Mutating an antibody Fv against a CdiI immunity protein

The target is a CdiI immunity protein domain-containing protein from Bacillota: MQEFFNVNIEDELSNFLGGNFHQDIESPEQALQDYIDRQSKDWIQILIYCAESFLNSNLSDNEKEEFIESNAEIYFPAIELKPIEWLNNVVEQLKKAVITK

The starting Fv, with heavy chain (HC) and light chain (LC) each numbered sequentially, is: VH: QVQLVQSGAEVKKPGSSVKVSCKASGYNFDDSSTSWVRQAPGQGLEWIGGINLSRDKTNYNAKFQGRVTITVDKSTTTAYMELSSLRSEDTAVYFCARTDEYTPFNSLDVWGQGTTVTVSS VL: DIQMTQSPSSLSASVGDRVTITCKASQSIYFFLAWYQQKPGKAPKFLIYAADSLDSGVPDRFSGSGSGTDFTLTISSLQPEDFATYFCQQGIGVPFTFGQGTKLEIK

In silico complex, binder last:
Amino acid sequence: MQEFFNVNIEDELSNFLGGNFHQDIESPEQALQDYIDRQSKDWIQILIYCAESFLNSNLSDNEKEEFIESNAEIYFPAIELKPIEWLNNVVEQLKKAVITK
Amino acid sequence: QVQLVQSGAEVKKPGSSVKVSCKASGYNFDDSSTSWVRQAPGQGLEWIGGINLSRDKTNYNAKFQGRVTITVDKSTTTAYMELSSLRSEDTAVYFCARTDEYTPFNSLDVWGQGTTVTVSS
Amino acid sequence: DIQMTQSPSSLSASVGDRVTITCKASQSIYFFLAWYQQKPGKAPKFLIYAADSLDSGVPDRFSGSGSGTDFTLTISSLQPEDFATYFCQQGIGVPFTFGQGTKLEIK
Repeated sequence: MQEFFNVNIEDELSNFLGGNFHQDIESPEQALQDYIDRQSKDWIQILIYCAESFLNSNLSDNEKEEFIESNAEIYFPAIELKPIEWLNNVVEQLKKAVITK
Repeated sequence: QVQLVQSGAEVKKPGSSVKVSCKASGYNFDDSSTSWVRQAPGQGLEWIGGINLSRDKTNYNAKFQGRVTITVDKSTTTAYMELSSLRSEDTAVYFCARTDEYTPFNSLDVWGQGTTVTVSS
Repeated sequence: DIQMTQSPSSLSASVGDRVTITCKASQSIYFFLAWYQQKPGKAPKFLIYAADSLDSGVPDRFSGSGSGTDFTLTISSLQPEDFATYFCQQGIGVPFTFGQGTKLEIK
């Protein structure tokens, strides 16, 4: 697919993770809700597309988890989820949010 | 007021070329994307190609096999589509359209009035 | 190229009817689906983006739904001005492609 009008999947996901899950957040759950509250339905739909494309890509699980950890400032052992599991949960929450927006 | 105004109808002979203009007004043309779409009589819509000025990128539908060139003149906020080696099956109404700049779904939110190109001997 | 297939090709309906037009993509296009209305001799008119979001000024009787490969345009109570041809368009990949159209005629 040529990148004439296309969304850059990795850039959008990286910006989402780094911009919303930084060291000063109260919790990952509250940070996600704050994003949902402020972001338009259209851009949440784009993020769903980007996150699912990333999760379903041919990258290894290790490569996917390294990407998530390098962009999101979350201590995953404290929330008792692997990075991939957490991102899958984020996608499910975004899908629910789109229905009600 | 956002508007696209196209040049007038053309009658052409096979083997010749046609260049259709599309004058834009009411928005920031230099950061915009413009597509060209045609419609043969009684037929559906066919995307020819488009230009994204913000990214300085142009794409063409491979069906036209290098017969199409899309250009712009930023000083007159005008886009052009030139189709060469015309055939009778190129007879169609040619539209320019702006890609929606507020969402990344590549919808065509504003359309020109269309330019009829007739190719006959 | 991503093929867009509309159903039906044409249909006849009366004022006040509920009308449903479908569009199927040959592969997932997520939410990258637009709907257009076209009257004879006129340019297409933009109706819906992102499968279900109405453009400004489009009457509430129009609605869109679907994601992935299966999409629907619904007109809840048909008005005289709605008799036209309707096209879907995918915007996920170049070349952008349109359905063949659905002609909605007065019965």

All structures and changes in binding here are computational predictions, and none has been confirmed by measurement.

Placed in the starting design, LC F96R is predicted to be highly unfavorable to binding. The phenylalanine, in CDR-L3, rests against target F5, and with arginine the complex cannot be modelled reliably. A charge probably sits poorly against that ring, so we keep LC F96.

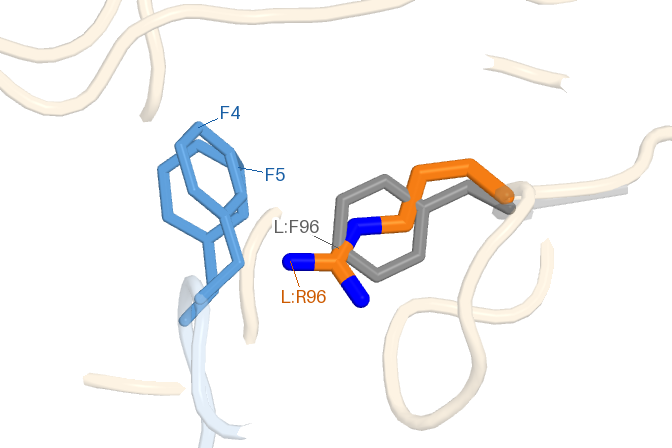
LC F96R overlaid on the earlier pose near target F4 and F5, with the old side chain gray, the new one orange and target residues blue. Throughout, dashed lines are the polar contacts of just the one model drawn; the description keeps to bonds found in a majority of the models.

For binding to the target, HC P104K is expected to be very detrimental. This CDR-H3 proline lies against target W43 and I46, while the lysine design has no dependable pose. That hydrophobic patch presumably offers nothing to compensate for burying a charge, and the proline stays.

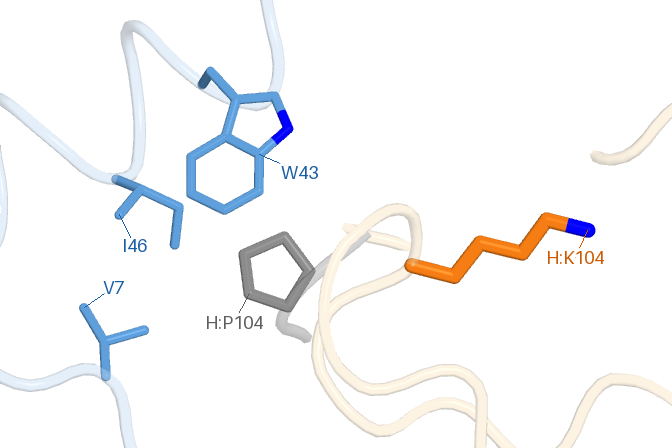
HC P104K overlaid on the earlier pose, with target V7, W43 and I46.

Computed binding for LC V94L is essentially unaltered. The CDR-L3 valine only grazes target F4, whereas leucine packs against it. The pose shifts, adding contacts that include a salt bridge from HC K57 to target E3, but separating HC S33 from target F5. The extra contacts bring no clear gain, so we keep valine.

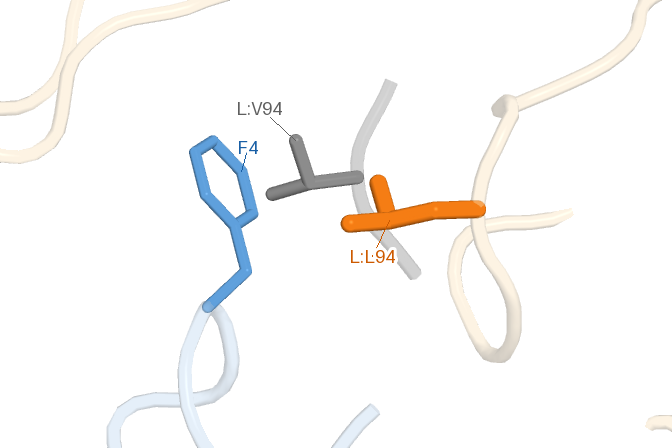
LC V94L beside target F4.

The LC F32W design is predicted to bind more loosely than the working design, still our starting sequence. Either ring at this CDR-L1 position meets target I46 and Y49, but with tryptophan HC P104 loses target W43. The larger ring may disturb neighboring packing, and we leave it out.

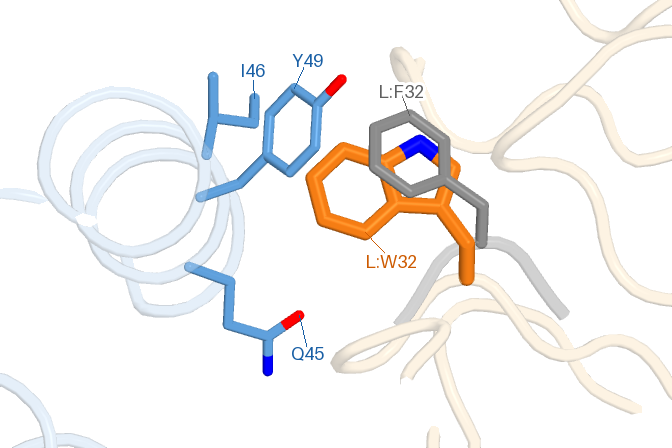
LC F32W with target Q45, I46 and Y49.

In the model, LC F31Y seems highly favorable to binding. Phenylalanine here in CDR-L1 touches only target Q45; tyrosine also reaches I48 and V98. The pose shifts, and HC R55 gains packing against target F5 and N6 and a hydrogen bond to the F5 backbone, while HC S33 loses F5. The longer reach and the reseating may both contribute. This becomes the working design.

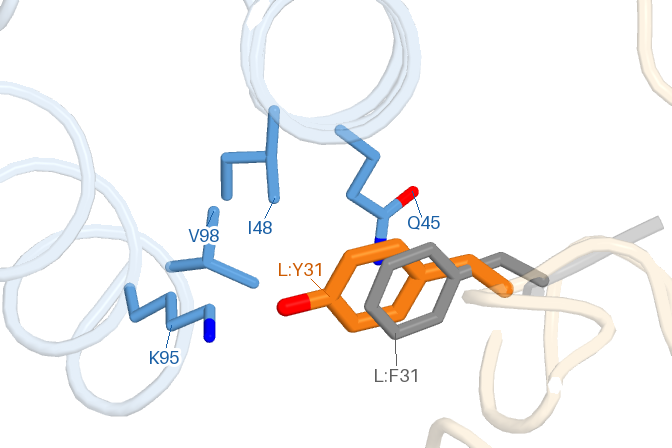
LC F31Y with target Q45, I48, K95 and V98.

For predicted binding, LC Y31V is detrimental. Valine keeps target Q45 but appears too short for I48 and V98. As the pose moves, LC Y30 gains a hydrogen bond to target E52, but HC N52 and HC F105 lose their packing against target F4 and Q45, respectively. The tyrosine stays.

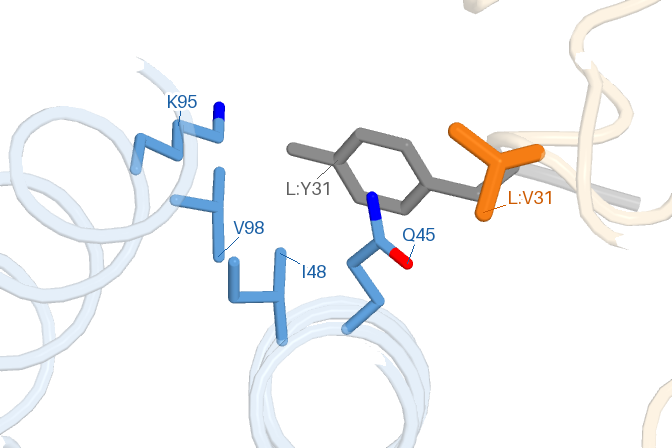
LC Y31V with target Q45, I48, K95 and V98.

The calculation for HC R55K gives about the same binding. The CDR-H2 arginine hydrogen-bonds to the backbone of target E3 and F5 and lies against both, as well as N6. Lysine retains only N6, and HC P104 loses target V7. Those exposed-looking hydrogen bonds apparently add little net benefit, but with no gain we retain arginine.

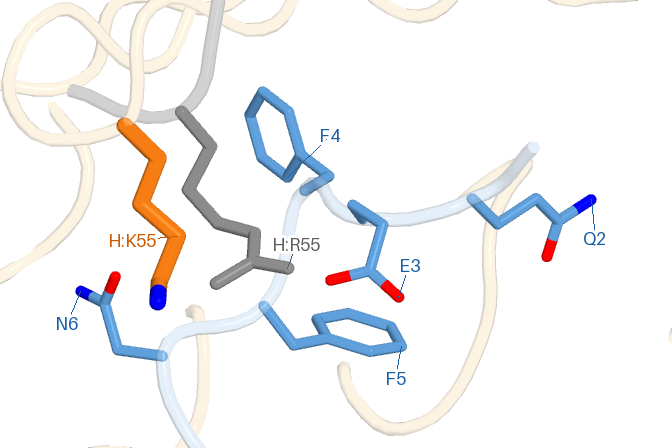
HC R55K alongside target residues Q2 through N6.

With LC I92V, the Fv is predicted to bind more tightly than the working design. Both side chains contact target Y49 from CDR-L3, so the contacts do not explain why removing a methylene helps. We carry LC V92 forward with LC Y31.

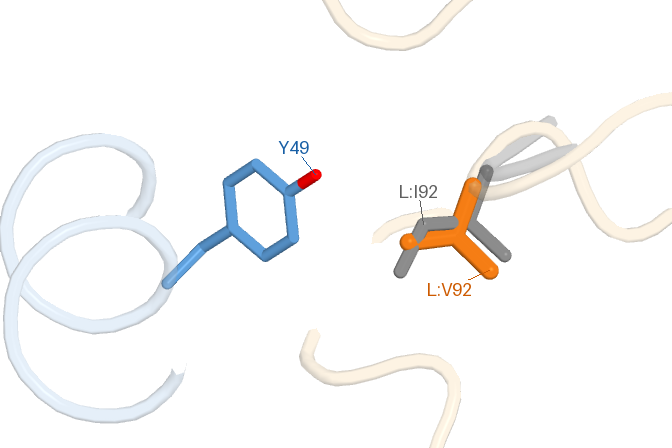
LC I92V beside target Y49.

Placed in the working design, HC P104W appears unfavorable to modelled binding. Tryptophan keeps the proline's contacts with target W43 and I46 and adds N6 and V7. Contacts alone do not account for the loss; perhaps the rigid indole is too bulky to sit comfortably. We do not take it forward.

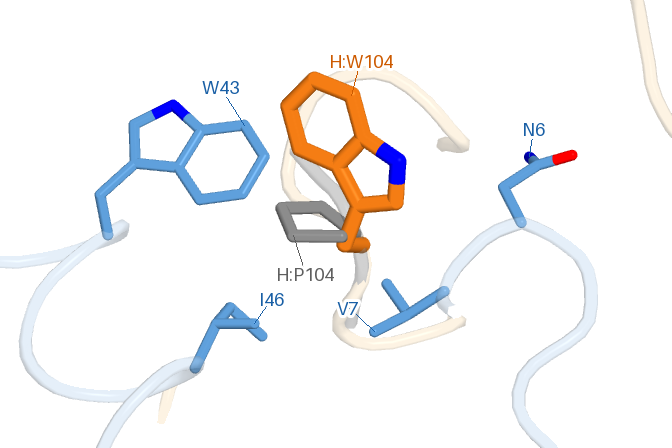
HC P104W with target N6, V7, W43 and I46.

For binding, LC Y31N is predicted to be strongly detrimental. Asparagine still touches target Q45 and hydrogen-bonds to it through its own backbone, but gives up I48 and V98. HC F105 also loses target D42 and Q45, and HC N52 its hydrogen bond to target N6. New contacts from HC T103 and LC Y30 apparently cannot replace what the large ring provides, so we keep tyrosine.

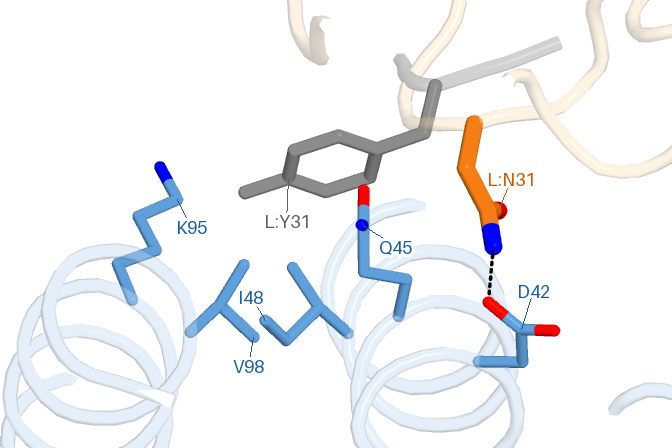
LC Y31N with target D42, Q45, I48, K95 and V98.

Computed binding for HC P104L is tighter. Leucine holds target W43 and I46 and extends to V7. It plausibly fills this hydrophobic patch better than proline, without lysine's charge or tryptophan's bulk. HC L104 joins the working design.

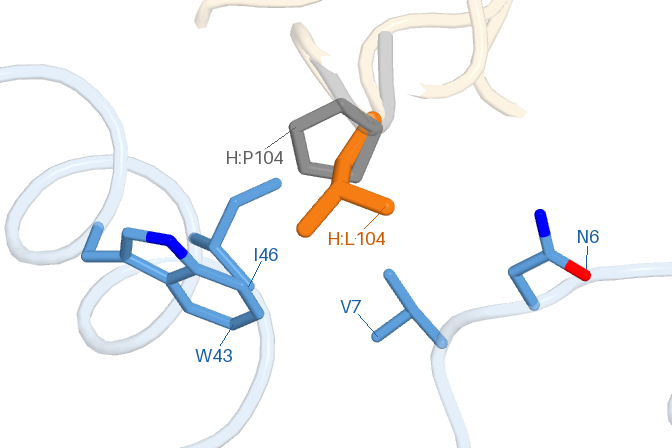
HC P104L with target N6, V7, W43 and I46.

The HC L104K design is expected to bind far more loosely than the working design. Where leucine nestles against target V7, W43 and I46, lysine again leaves no trustworthy model of the complex. This reinforces the idea that the patch rejects a positive charge, and leucine stays.

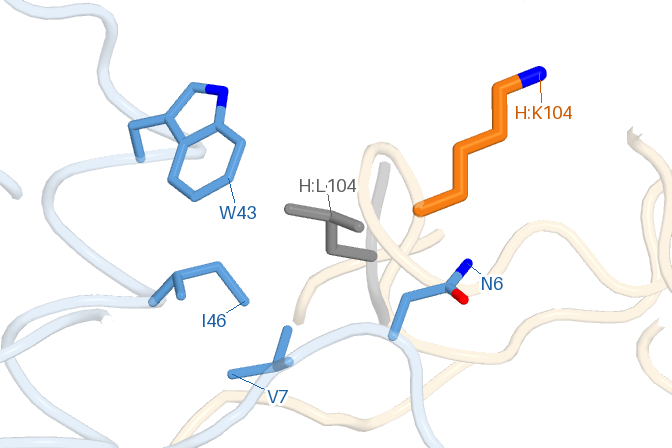
HC L104K overlaid on the earlier pose, with target N6, V7, W43 and I46.

From the prediction, HC E101D seems unfavorable to binding. The CDR-H3 glutamate just brushes target N6, and the shorter aspartate makes no consistent target contact. LC V94, which by now packs against target F4, loses that contact, so the cost may be indirect. We keep glutamate.

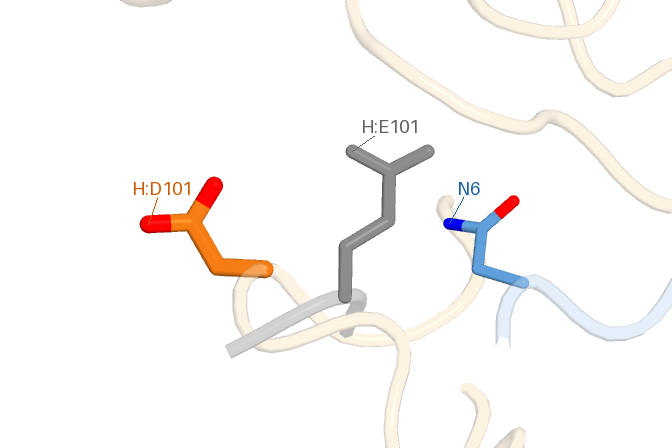
HC E101D near target N6.

For modelled binding, LC V94Y is very detrimental. In the working design the valine contacts target M1, F4 and F5, whereas tyrosine keeps only F5. HC R55 also loses its hydrogen bonds to the target backbone. Since HC R55K sheds those at no clear cost, poor fit of the large ring is the likelier cause. Valine stays.

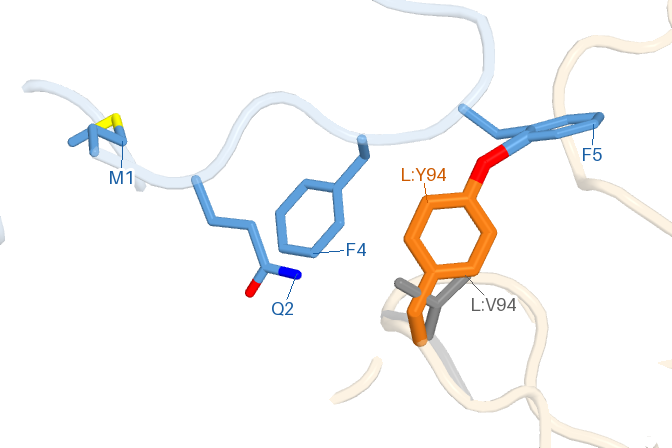
LC V94Y with target M1, Q2, F4 and F5.

The calculation for LC Y30L gives much weaker binding. This CDR-L1 tyrosine lies against target Y49 and E52 and hydrogen-bonds to S53; with leucine, the Fv cannot be placed with any certainty. Losing the ring, the hydroxyl or both could be responsible, and we retain tyrosine.

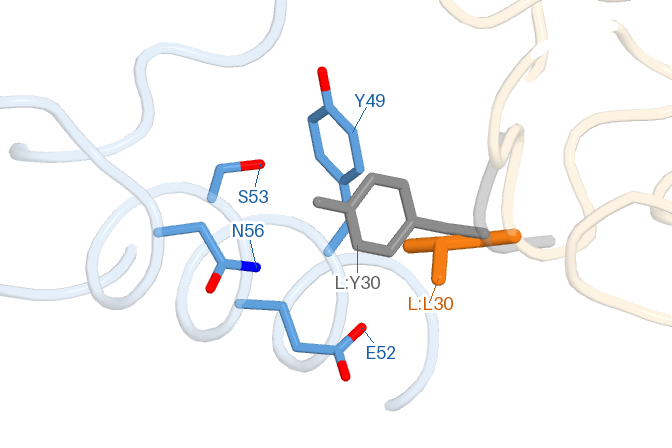
LC Y30L overlaid on the earlier pose, with target Y49, E52, S53 and N56.

The best design overall combines LC F31Y, LC I92V and HC P104L. Its interface is modelled with confidence, and it is predicted to bind far better than the start. Its sequence is: VH: QVQLVQSGAEVKKPGSSVKVSCKASGYNFDDSSTSWVRQAPGQGLEWIGGINLSRDKTNYNAKFQGRVTITVDKSTTTAYMELSSLRSEDTAVYFCARTDEYTLFNSLDVWGQGTTVTVSS VL: DIQMTQSPSSLSASVGDRVTITCKASQSIYYFLAWYQQKPGKAPKFLIYAADSLDSGVPDRFSGSGSGTDFTLTISSLQPEDFATYFCQQGVGVPFTFGQGTKLEIK

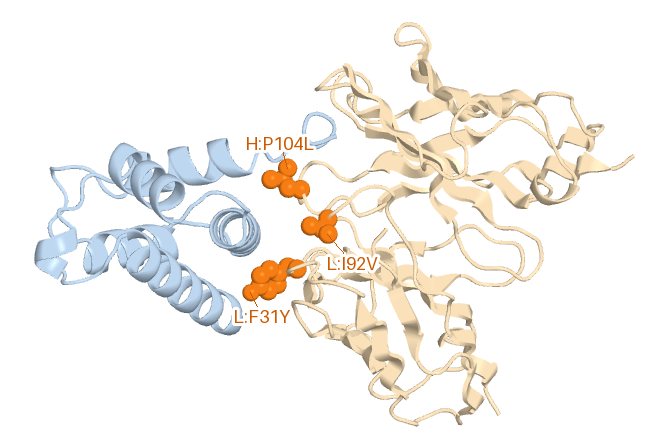
The final complex, with the target pale blue, the Fv pale orange and side chains that differ from the start as orange spheres.

The predictions favor a binder that covers both the target's helical face and its N-terminal loop with well-sized, mostly hydrophobic side chains. On the helices, that means tyrosine at LC 31 to reach target Q45, I48 and V98, and tyrosine at LC 30, phenylalanine at LC 32 and valine at LC 92 around target Y49. HC 104 does best with a medium aliphatic side chain, leucine, against target V7, W43 and I46. HC F105 packing and the salt bridge from LC D52 to target K41 complete this face, though neither is tested by mutation.

On the loop, the predictions favor phenylalanine at LC 96 against target F5, an aliphatic residue at LC 94, and glutamate over aspartate at HC 101. CDR-H2 adds packing and polar contacts along target E3 to N6, with either arginine or lysine tolerated at HC 55. The changes to avoid are positive charge at LC 96 or HC 104, oversized rings at LC 32, LC 94 or HC 104, and smaller, nonaromatic replacements for the tyrosines at LC 30 and LC 31.